The site on this target, a bacterial protein of the nuclear transport factor 2 family, poses a mixed chemical problem. Aromatic and other nonpolar side chains sit close to glutamines, acidic residues and stretches of loop, so a binder has to cover greasy surface without stranding polar groups that would otherwise face water.

The target sequence: MDHRQVWERYAQSWKVKTAKEKRALFAESLSPECVYQDPLQRCAGFEELEAYMLAFHQQIPGGHFVTKRFRTHHDKSIAEWDMCGADGQVLGDGVSFGEYDAAGRLVRMTGFFDVPDPQ

The starting binder, a nanobody: QVQLVESGGGLVRTGGSLRLSCAASGSSGIFPLAKWYRQAPGLQREWIATIVFNGETTYASSVEGRFTGSRENEETVYLYLNNLEPEDTAVYYCEVPGFFGTGSYWGQGTQVTVSS

Predicted complex (target, then binder):
């Protein structure tokens, strides 16, 4: 799989509902040593990432990500995405940086998005 | 929508202890992290602790060593206030951001009053 195909399998893992479905997509797209990080949380490995994704769906049922633009070179990618609700409405947007290992799996996924100032 | 309720405040003497709680409810009562703030009359709101999803907690220097944060589960966090002094008198609030920055949610606060 090229980097775009790996990224889309990973993005789909946010959309599918069950832990079992998420793990199947992790095995196809992610290194077991992967590290996910965004402004709110860091997840090391499949167990922590799965828990974070399930918690996300508790707050935003049906939440998922649509890749708007994808660029890649060497072992790196940048994905610009919309976060969508179950009905497809756009709830937010951001950018993710991806790094791929020698096997072509995502090993680092770093998300960037605005977090409202609690002022 | 996330709805937060702080509780556990009250009147306590100097040197006393209290446990505050922040509980989320509603259709999405789970949050990636929680922050504790306090505001004394006439002062600016002060950040005092952050409790992340896995329960790890960081503290402002003003309360480190006296206050302890913990996460009971995805819906509830605590703040243990120990060795309280009159300067700790304030309304204590919890705040949570929504996943992926989809909001900033506040409780109405719980009053802590420390008497001499």
């Amino acid at each position: 799989m090229d980097h775009r195909q790996v990224w889309e399998r990973y993005a789909q893992s946010w959309k599918v509902k069950t832990a079992k479905e998420k793990r199947a997509l992790f095995a196809e797209s992610l290194s077991p040593e992967c590290v996910y990080q965004d402004p709110l949380q860091r997840c090391a490995g499949f167990e922590e990432l799965e828990a974070y994704m399930l918690a996300f769906h508790q707050q935003i049922p049906g939440g998922h990500f649509v890749t708007k633009r994808f660029r890649t070179h060497h072992d790196k990618s940048i994905a610009e995405w919309d976060m969508c609700g179950a009905d497809g409405q756009v709830l937010g947007d951001g950018v993710s940086f991806g790094e791929y290992d020698a096997a072509g799996r995502l090993v680092r996924m770093t998300g960037f998005f605005d977090v409202p100032d609690p002022q | 929508q996330v709805q937060l309720v702080e509780s556990g405040g009250g009147l306590v003497r100097t040197g006393g202890s209290l446990r505050l709680s922040c509980a989320a409810s509603g259709s999405s009562g789970i949050f990636p992290l929680a922050k504790w703030y306090r505001q004394a009359p006439g002062l600016q709101r002060e950040w005092i602790a952050t409790i992340v999803f896995n329960g790890e907690t960081t503290y402002a220097s003003s309360v480190e060593g006296r206050f302890t944060g913990s996460r009971e589960n995805e819906e509830t966090v605590y703040l243990y206030l120990n060795n309280l002094e009159p300067e700790d008198t304030a309304v204590y609030y919890c705040e949570v951001p929504g996943f992926f920055g989809t909001g900033s949610y506040w409780g109405q606060g719980t009053q802590v009053t420390v008497s001499s």

Numbering runs sequentially along each chain, with no antibody scheme. Every structure and outcome here is a computed prediction, and nothing was measured at the bench.

At the start, the binder's CDR3 loop sets F100 among target residues W14, F56, F65, M83 and F113, with F99 next door against a target helix. CDR1 touches the target's L40, Q58 and Q59, and CDR2 reaches its Q41. Each variant is built on the current lead and compared with it.

## Variant 1: F99L+G101N

The predicted effect of F99L+G101N on binding is strongly unfavorable. In the starting design, binder F99 lies against target Y52, A55, F56 and Q59, while G101 skims the loop around target V115. The variant has no reliable docked structure, so its contacts cannot be read. Losing the ring or crowding the glycine's position could each be responsible.

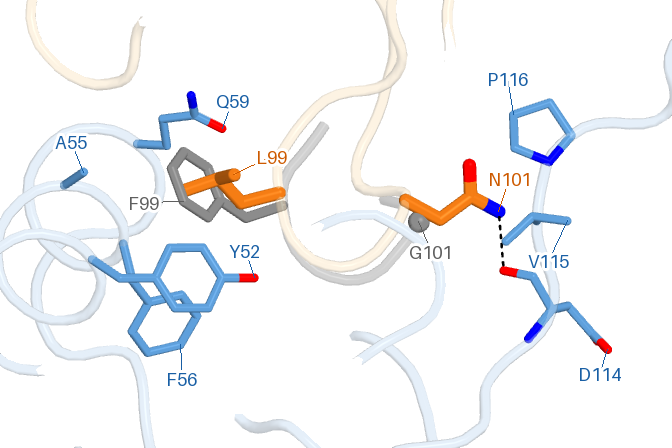
F99L+G101N near target Y52, F56, Q59 and V115, with old side chains in gray, new ones in orange and target residues in blue. Only one of the repeated predictions is pictured each time, with dashes for its possible hydrogen bonds; the discussion ignores those that don't recur across predictions.

## Variant 2: L33F

The sequence containing L33F is predicted to bind more loosely. Leucine and phenylalanine at this CDR1 position both touch target L40, so the extra bulk finds no new partner. Binder P32 gains a backbone hydrogen bond to target Q41, but binder S28 and R45 lose their contacts, suggesting that the ring nudges the pose.

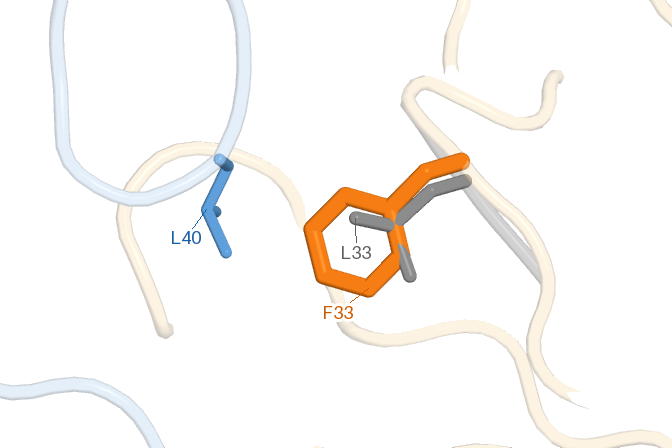
L33F beside target L40.

## Variant 3: V52R

The V52R variant engages the target more strongly than the current lead in the prediction. The CDR2 valine only brushes target Q41, whereas arginine hydrogen-bonds to the backbone of target L40. Its length and hydrogen-bond donors plausibly suit a backbone carbonyl that valine cannot satisfy. Framework contacts also shift from target P118 toward D117. V52R is carried forward.

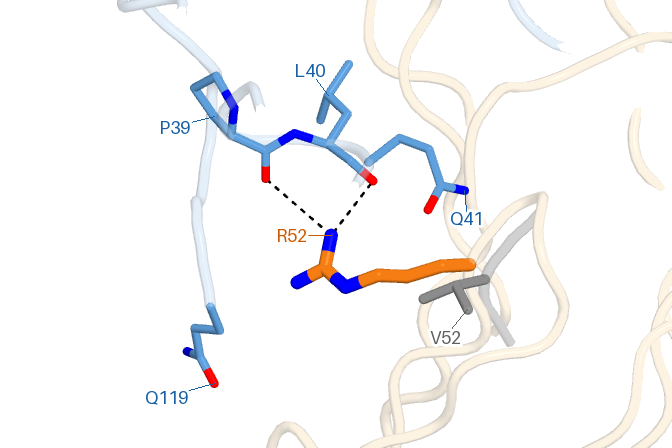
V52R with target P39, L40 and Q41.

## Variant 4: G98K+G103M

Bearing G98K+G103M, the binder is expected to bind less strongly. Both CDR3 glycines make only glancing contact beforehand. K98 now rests against target Q59, while M103 does no more than graze target P116, as glycine did. The contacts do not explain the loss, though a cost in loop flexibility is possible.

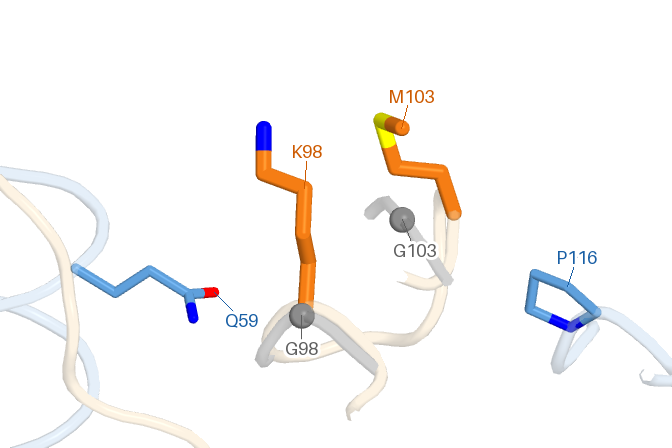
G98K+G103M near target Q59 and P116.

## Variant 5: F100Y+G103L

For F100Y+G103L, the computed verdict is a large loss. Binder F100 occupies the target's aromatic pocket, including W14, F56 and W81, and G103 sits lightly by target P116. No dependable pose emerges after the swaps. Burying a hydroxyl may be costly, but this is also another unsuccessful variant that replaces G103.

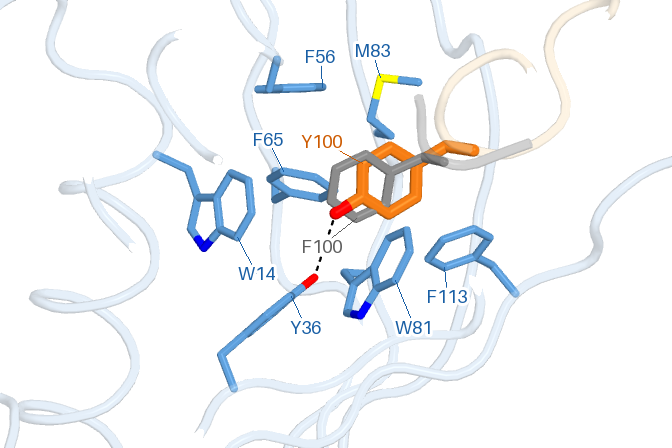
F100Y with target W14, Y36, F56, F65, W81, M83 and F113.

## Variant 6: N54Y+S104V

The modelled effect of N54Y+S104V is strongly favorable. In CDR2, N54 hydrogen-bonds to target Q41; tyrosine instead reaches target E48, lying against it and bonding to its backbone. In CDR3, valine turns serine's faint touch on target P116 into proper nonpolar contact.

Binder S28 and F53 gain hydrogen bonds to target Q58 and Q41, while the framework's bonds to target D117 disappear. Both swaps make chemical sense, and their shares cannot be separated. Both join the current lead.

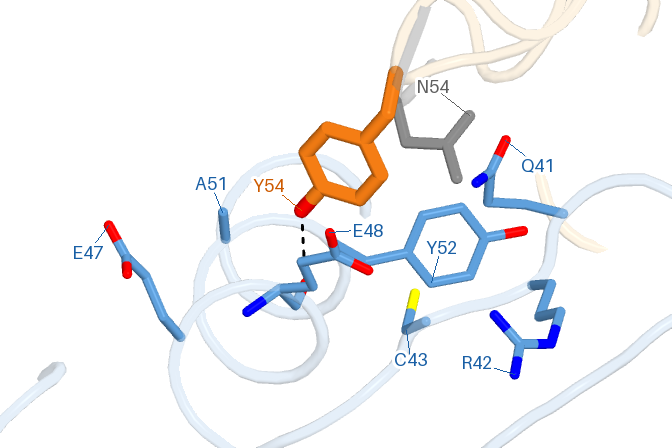
N54Y with target Q41, E48 and their neighbors.

## Variant 7: F53M+F99Y

The sequence containing F53M+F99Y is predicted to bind far more loosely. Binder Y99 keeps all the phenylalanine's contacts. At binder position 53, methionine still touches target Q41 and Y52 but gives up A55 and the backbone hydrogen bond to Q41. Binder I30 also lets go of target Q58 and Q59. The visible damage points toward F53M, without clearing the added hydroxyl.

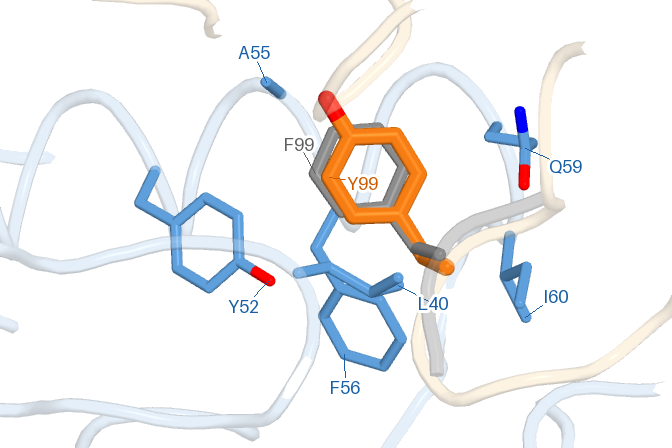
F99Y with target Y52, A55, F56 and Q59.

## Variant 8: F53L+Y54N

The F53L+Y54N variant is modelled as engaging the target much less strongly than the current lead. Leucine only grazes target Q41, Y52 and A55, which F53 covered, and the backbone hydrogen bond goes too. N54 leaves target E48 and returns to Q41. With both rings gone, CDR2 seems to lose much of its hold on the helix.

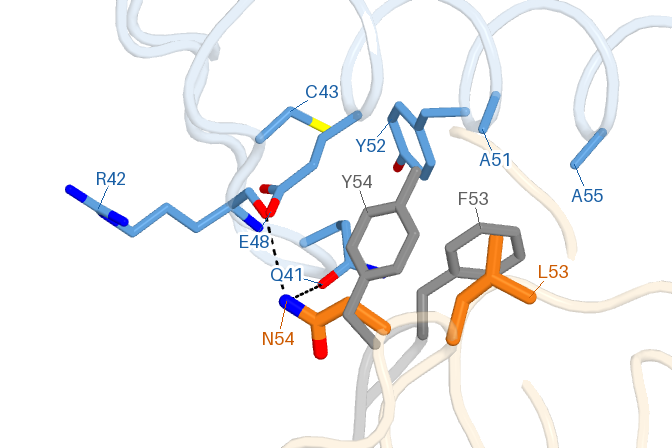
F53L+Y54N near target Q41, E48, Y52 and A55.

## Variant 9: I30V

Bearing I30V, the binder has about the same predicted binding strength. The shorter CDR1 side chain trades contact with target A55 for Q59, keeping Q58 and the backbone hydrogen bond to Q59. That bond needs no particular side chain, which may explain the tolerance. The current lead keeps I30.

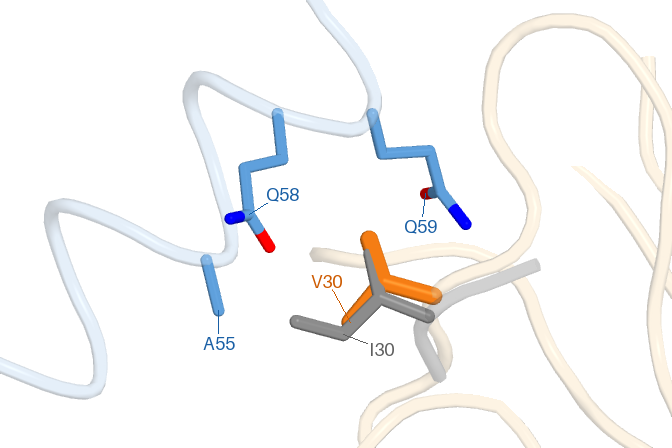
I30V beside target A55, Q58 and Q59.

## Variant 10: S28G

S28G comes out neutral in the prediction. Binder S28 hydrogen-bonds to the backbone of target Q58, and glycine merely skims Q58 and Q59. A bond at the edge of an interface competes with water, so it may be worth little. S28 stays.

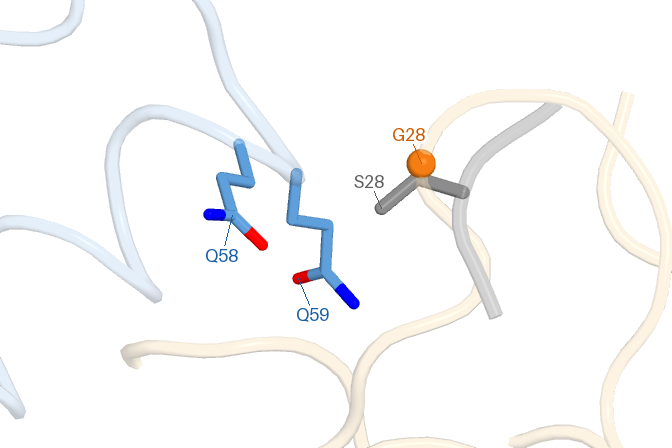
S28G near target Q58 and Q59.

## Variant 11: L33V+F99L

The predicted effect of L33V+F99L is strongly unfavorable. The swaps shrink binder side chains that touch target L40 and the helix around target F56, and no trustworthy pose results. F99L has now accompanied this failure with two different partners. That suggests the ring matters, although the swap is never tested alone.

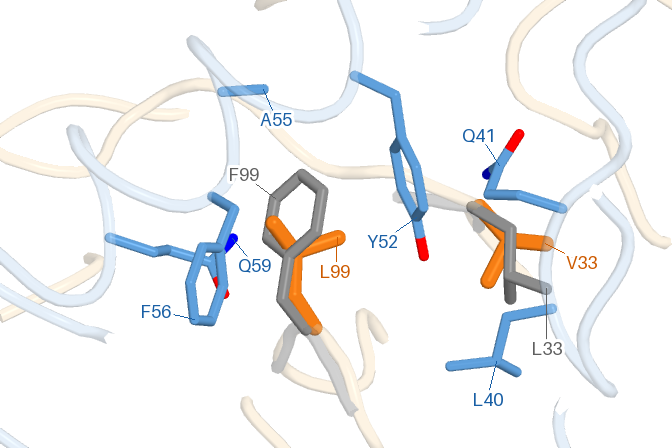
L33V+F99L near target L40, Y52, A55, F56 and Q59.

## Variant 12: F53M+F100Y

The sequence containing F53M+F100Y is expected to bind far more loosely. Here binder Y100 does fit the pocket, keeping the phenylalanine's contacts, touching target W81 and hydrogen-bonding to target Y36. M53 retains its backbone bond to target Q41 but loses A55, and binder I30 again releases target Q58 and Q59. Whichever swap is responsible, a new hydrogen bond in the pocket does not rescue the pair.

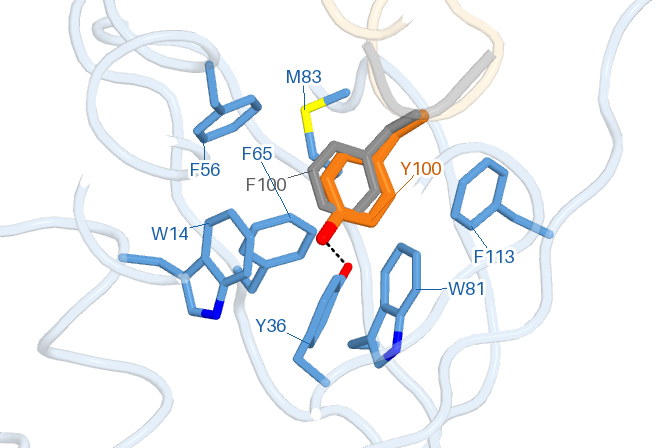
F100Y among target W14, Y36, F56, F65, W81, M83 and F113.

## Variant 13: P32A+F53L

In the prediction, the P32A+F53L variant engages the target much less strongly than the current lead. Binder A32 keeps proline's contact with target L40 and adds Q41. L53 touches only target Q41, losing Y52, A55 and the backbone bond, while binder I30 slips off its glutamines. The flat ring of F53 may help seat neighboring CDR1, though removing a proline could also loosen that loop.

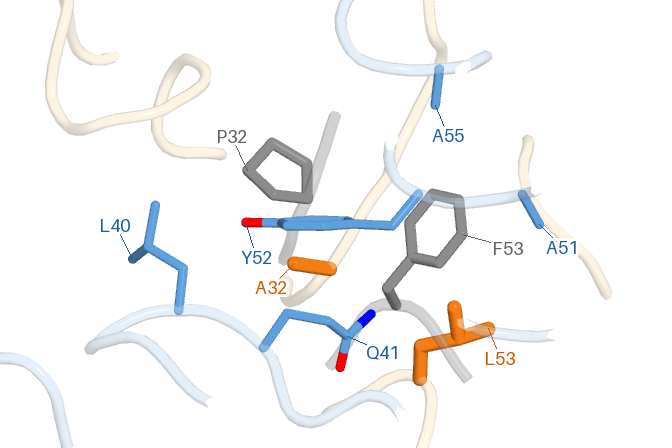
P32A+F53L with target L40, Q41, Y52 and A55.

## Variant 14: S28R

Bearing S28R, the binder is predicted to bind with roughly unchanged strength. Arginine gives up serine's hydrogen bond to target Q58 and leans on target P61. With both glycine and arginine tolerated, this position seems to contribute little. The current lead stands.

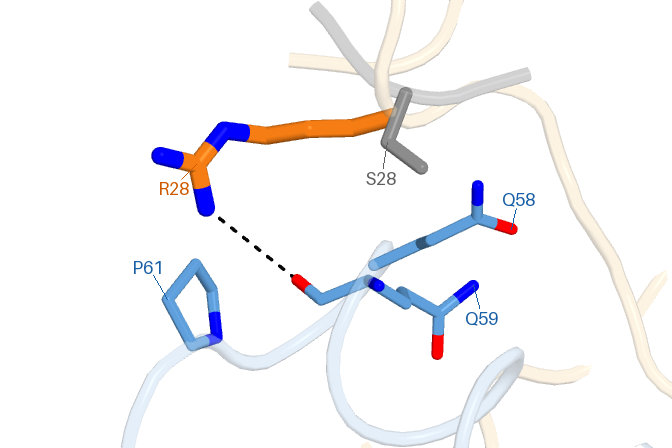
S28R near target Q58, Q59 and P61.

## Variant 15: Y54N+T102K

The computed verdict on Y54N+T102K is a large loss. Binder N54 abandons target E48 for hydrogen bonds to Q41 and the backbone of R42, and binder F53 loses its own bond to Q41. In CDR3, T102 touches target I60, whereas lysine moves to L91. The result fits a preference for tyrosine at binder position 54, but a charge beside nonpolar surface could also hurt.

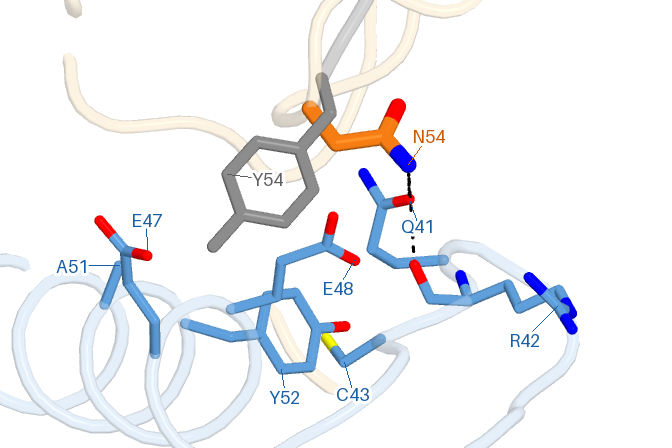
Y54N with target Q41, R42 and E48.

## Variant 16: P97I+G98M

The modelled effect of P97I+G98M is favorable. Binder I97 keeps proline's contact with target L40 and extends to V115, while M98 lies against target Q59, which glycine hardly reached. Framework W106 loses target P118. Added nonpolar coverage is a plausible reason for the gain, but lysine also reached Q59 in a weaker variant, so that contact alone guarantees nothing. Both swaps are carried forward.

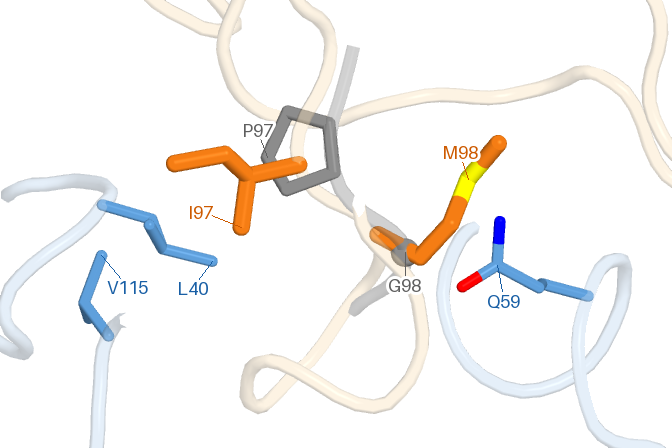
P97I+G98M with target L40, Q59 and V115.

## Variant 17: E56L+M98L

The sequence containing E56L+M98L is predicted to bind more loosely. Binder E56 in CDR2 hydrogen-bonds to target Q41, and leucine there finds no lasting partner. L98 still touches target Q59, as methionine did. Binder I30 and R52 also lose hydrogen bonds, to target Q59 and P39, although others form elsewhere. Removing the polar partner of Q41 is a likely contributor, but the swaps are not separated.

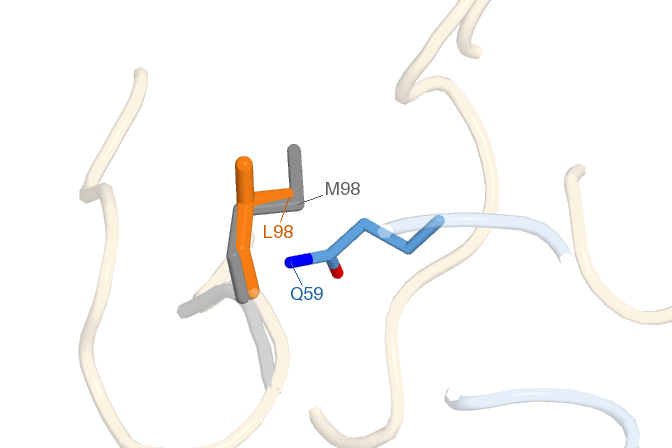
M98L beside target Q59.

## What this target wants

The best design is variant 16, which carries V52R+N54Y+P97I+G98M+S104V. It is predicted to bind far better than the start, with a confidently modelled interface.

Its sequence: QVQLVESGGGLVRTGGSLRLSCAASGSSGIFPLAKWYRQAPGLQREWIATIRFYGETTYASSVEGRFTGSRENEETVYLYLNNLEPEDTAVYYCEVIMFFGTGVYWGQGTQVTVSS

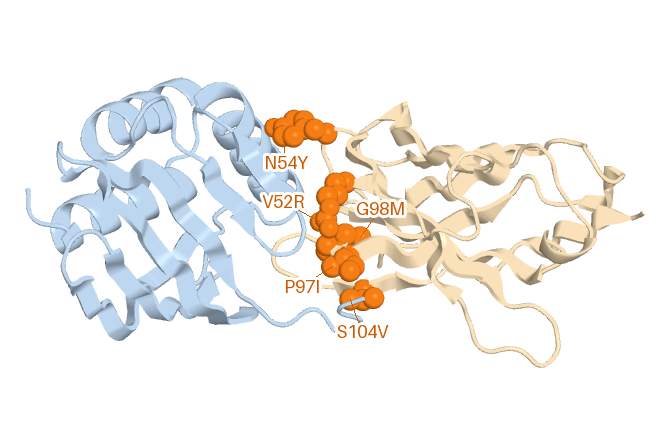
The final complex, with the target in pale blue, the binder in pale orange and the side chains that differ from the start as orange spheres.

The predictions favor an aromatic core on the binder: F100 in the pocket lined by target W14, F56, F65, W81, M83 and F113, with F99 and F53 against the helix carrying target Y52 and A55. Every variant that replaces one of these phenylalanines fares much worse, although each also carries a second swap.

Around that core, they favor side chains that reach polar partners: binder R52 to the backbone of target P39 and L40, Y54 to target E48, and E56 to target Q41. Nonpolar binder residues I97, M98 and V104 extend coverage over target L40, V115, Q59 and P116. Of the retained swaps, only V52R shows its predicted benefit in isolation.

Binder position 28 is permissive, and position 30 accepts valine with its backbone bond to target Q59 intact. The predictions argue against phenylalanine at binder position 33 and, less directly, against replacing G103, shrinking the aromatic side chains or adding hydroxyls to F99 and F100.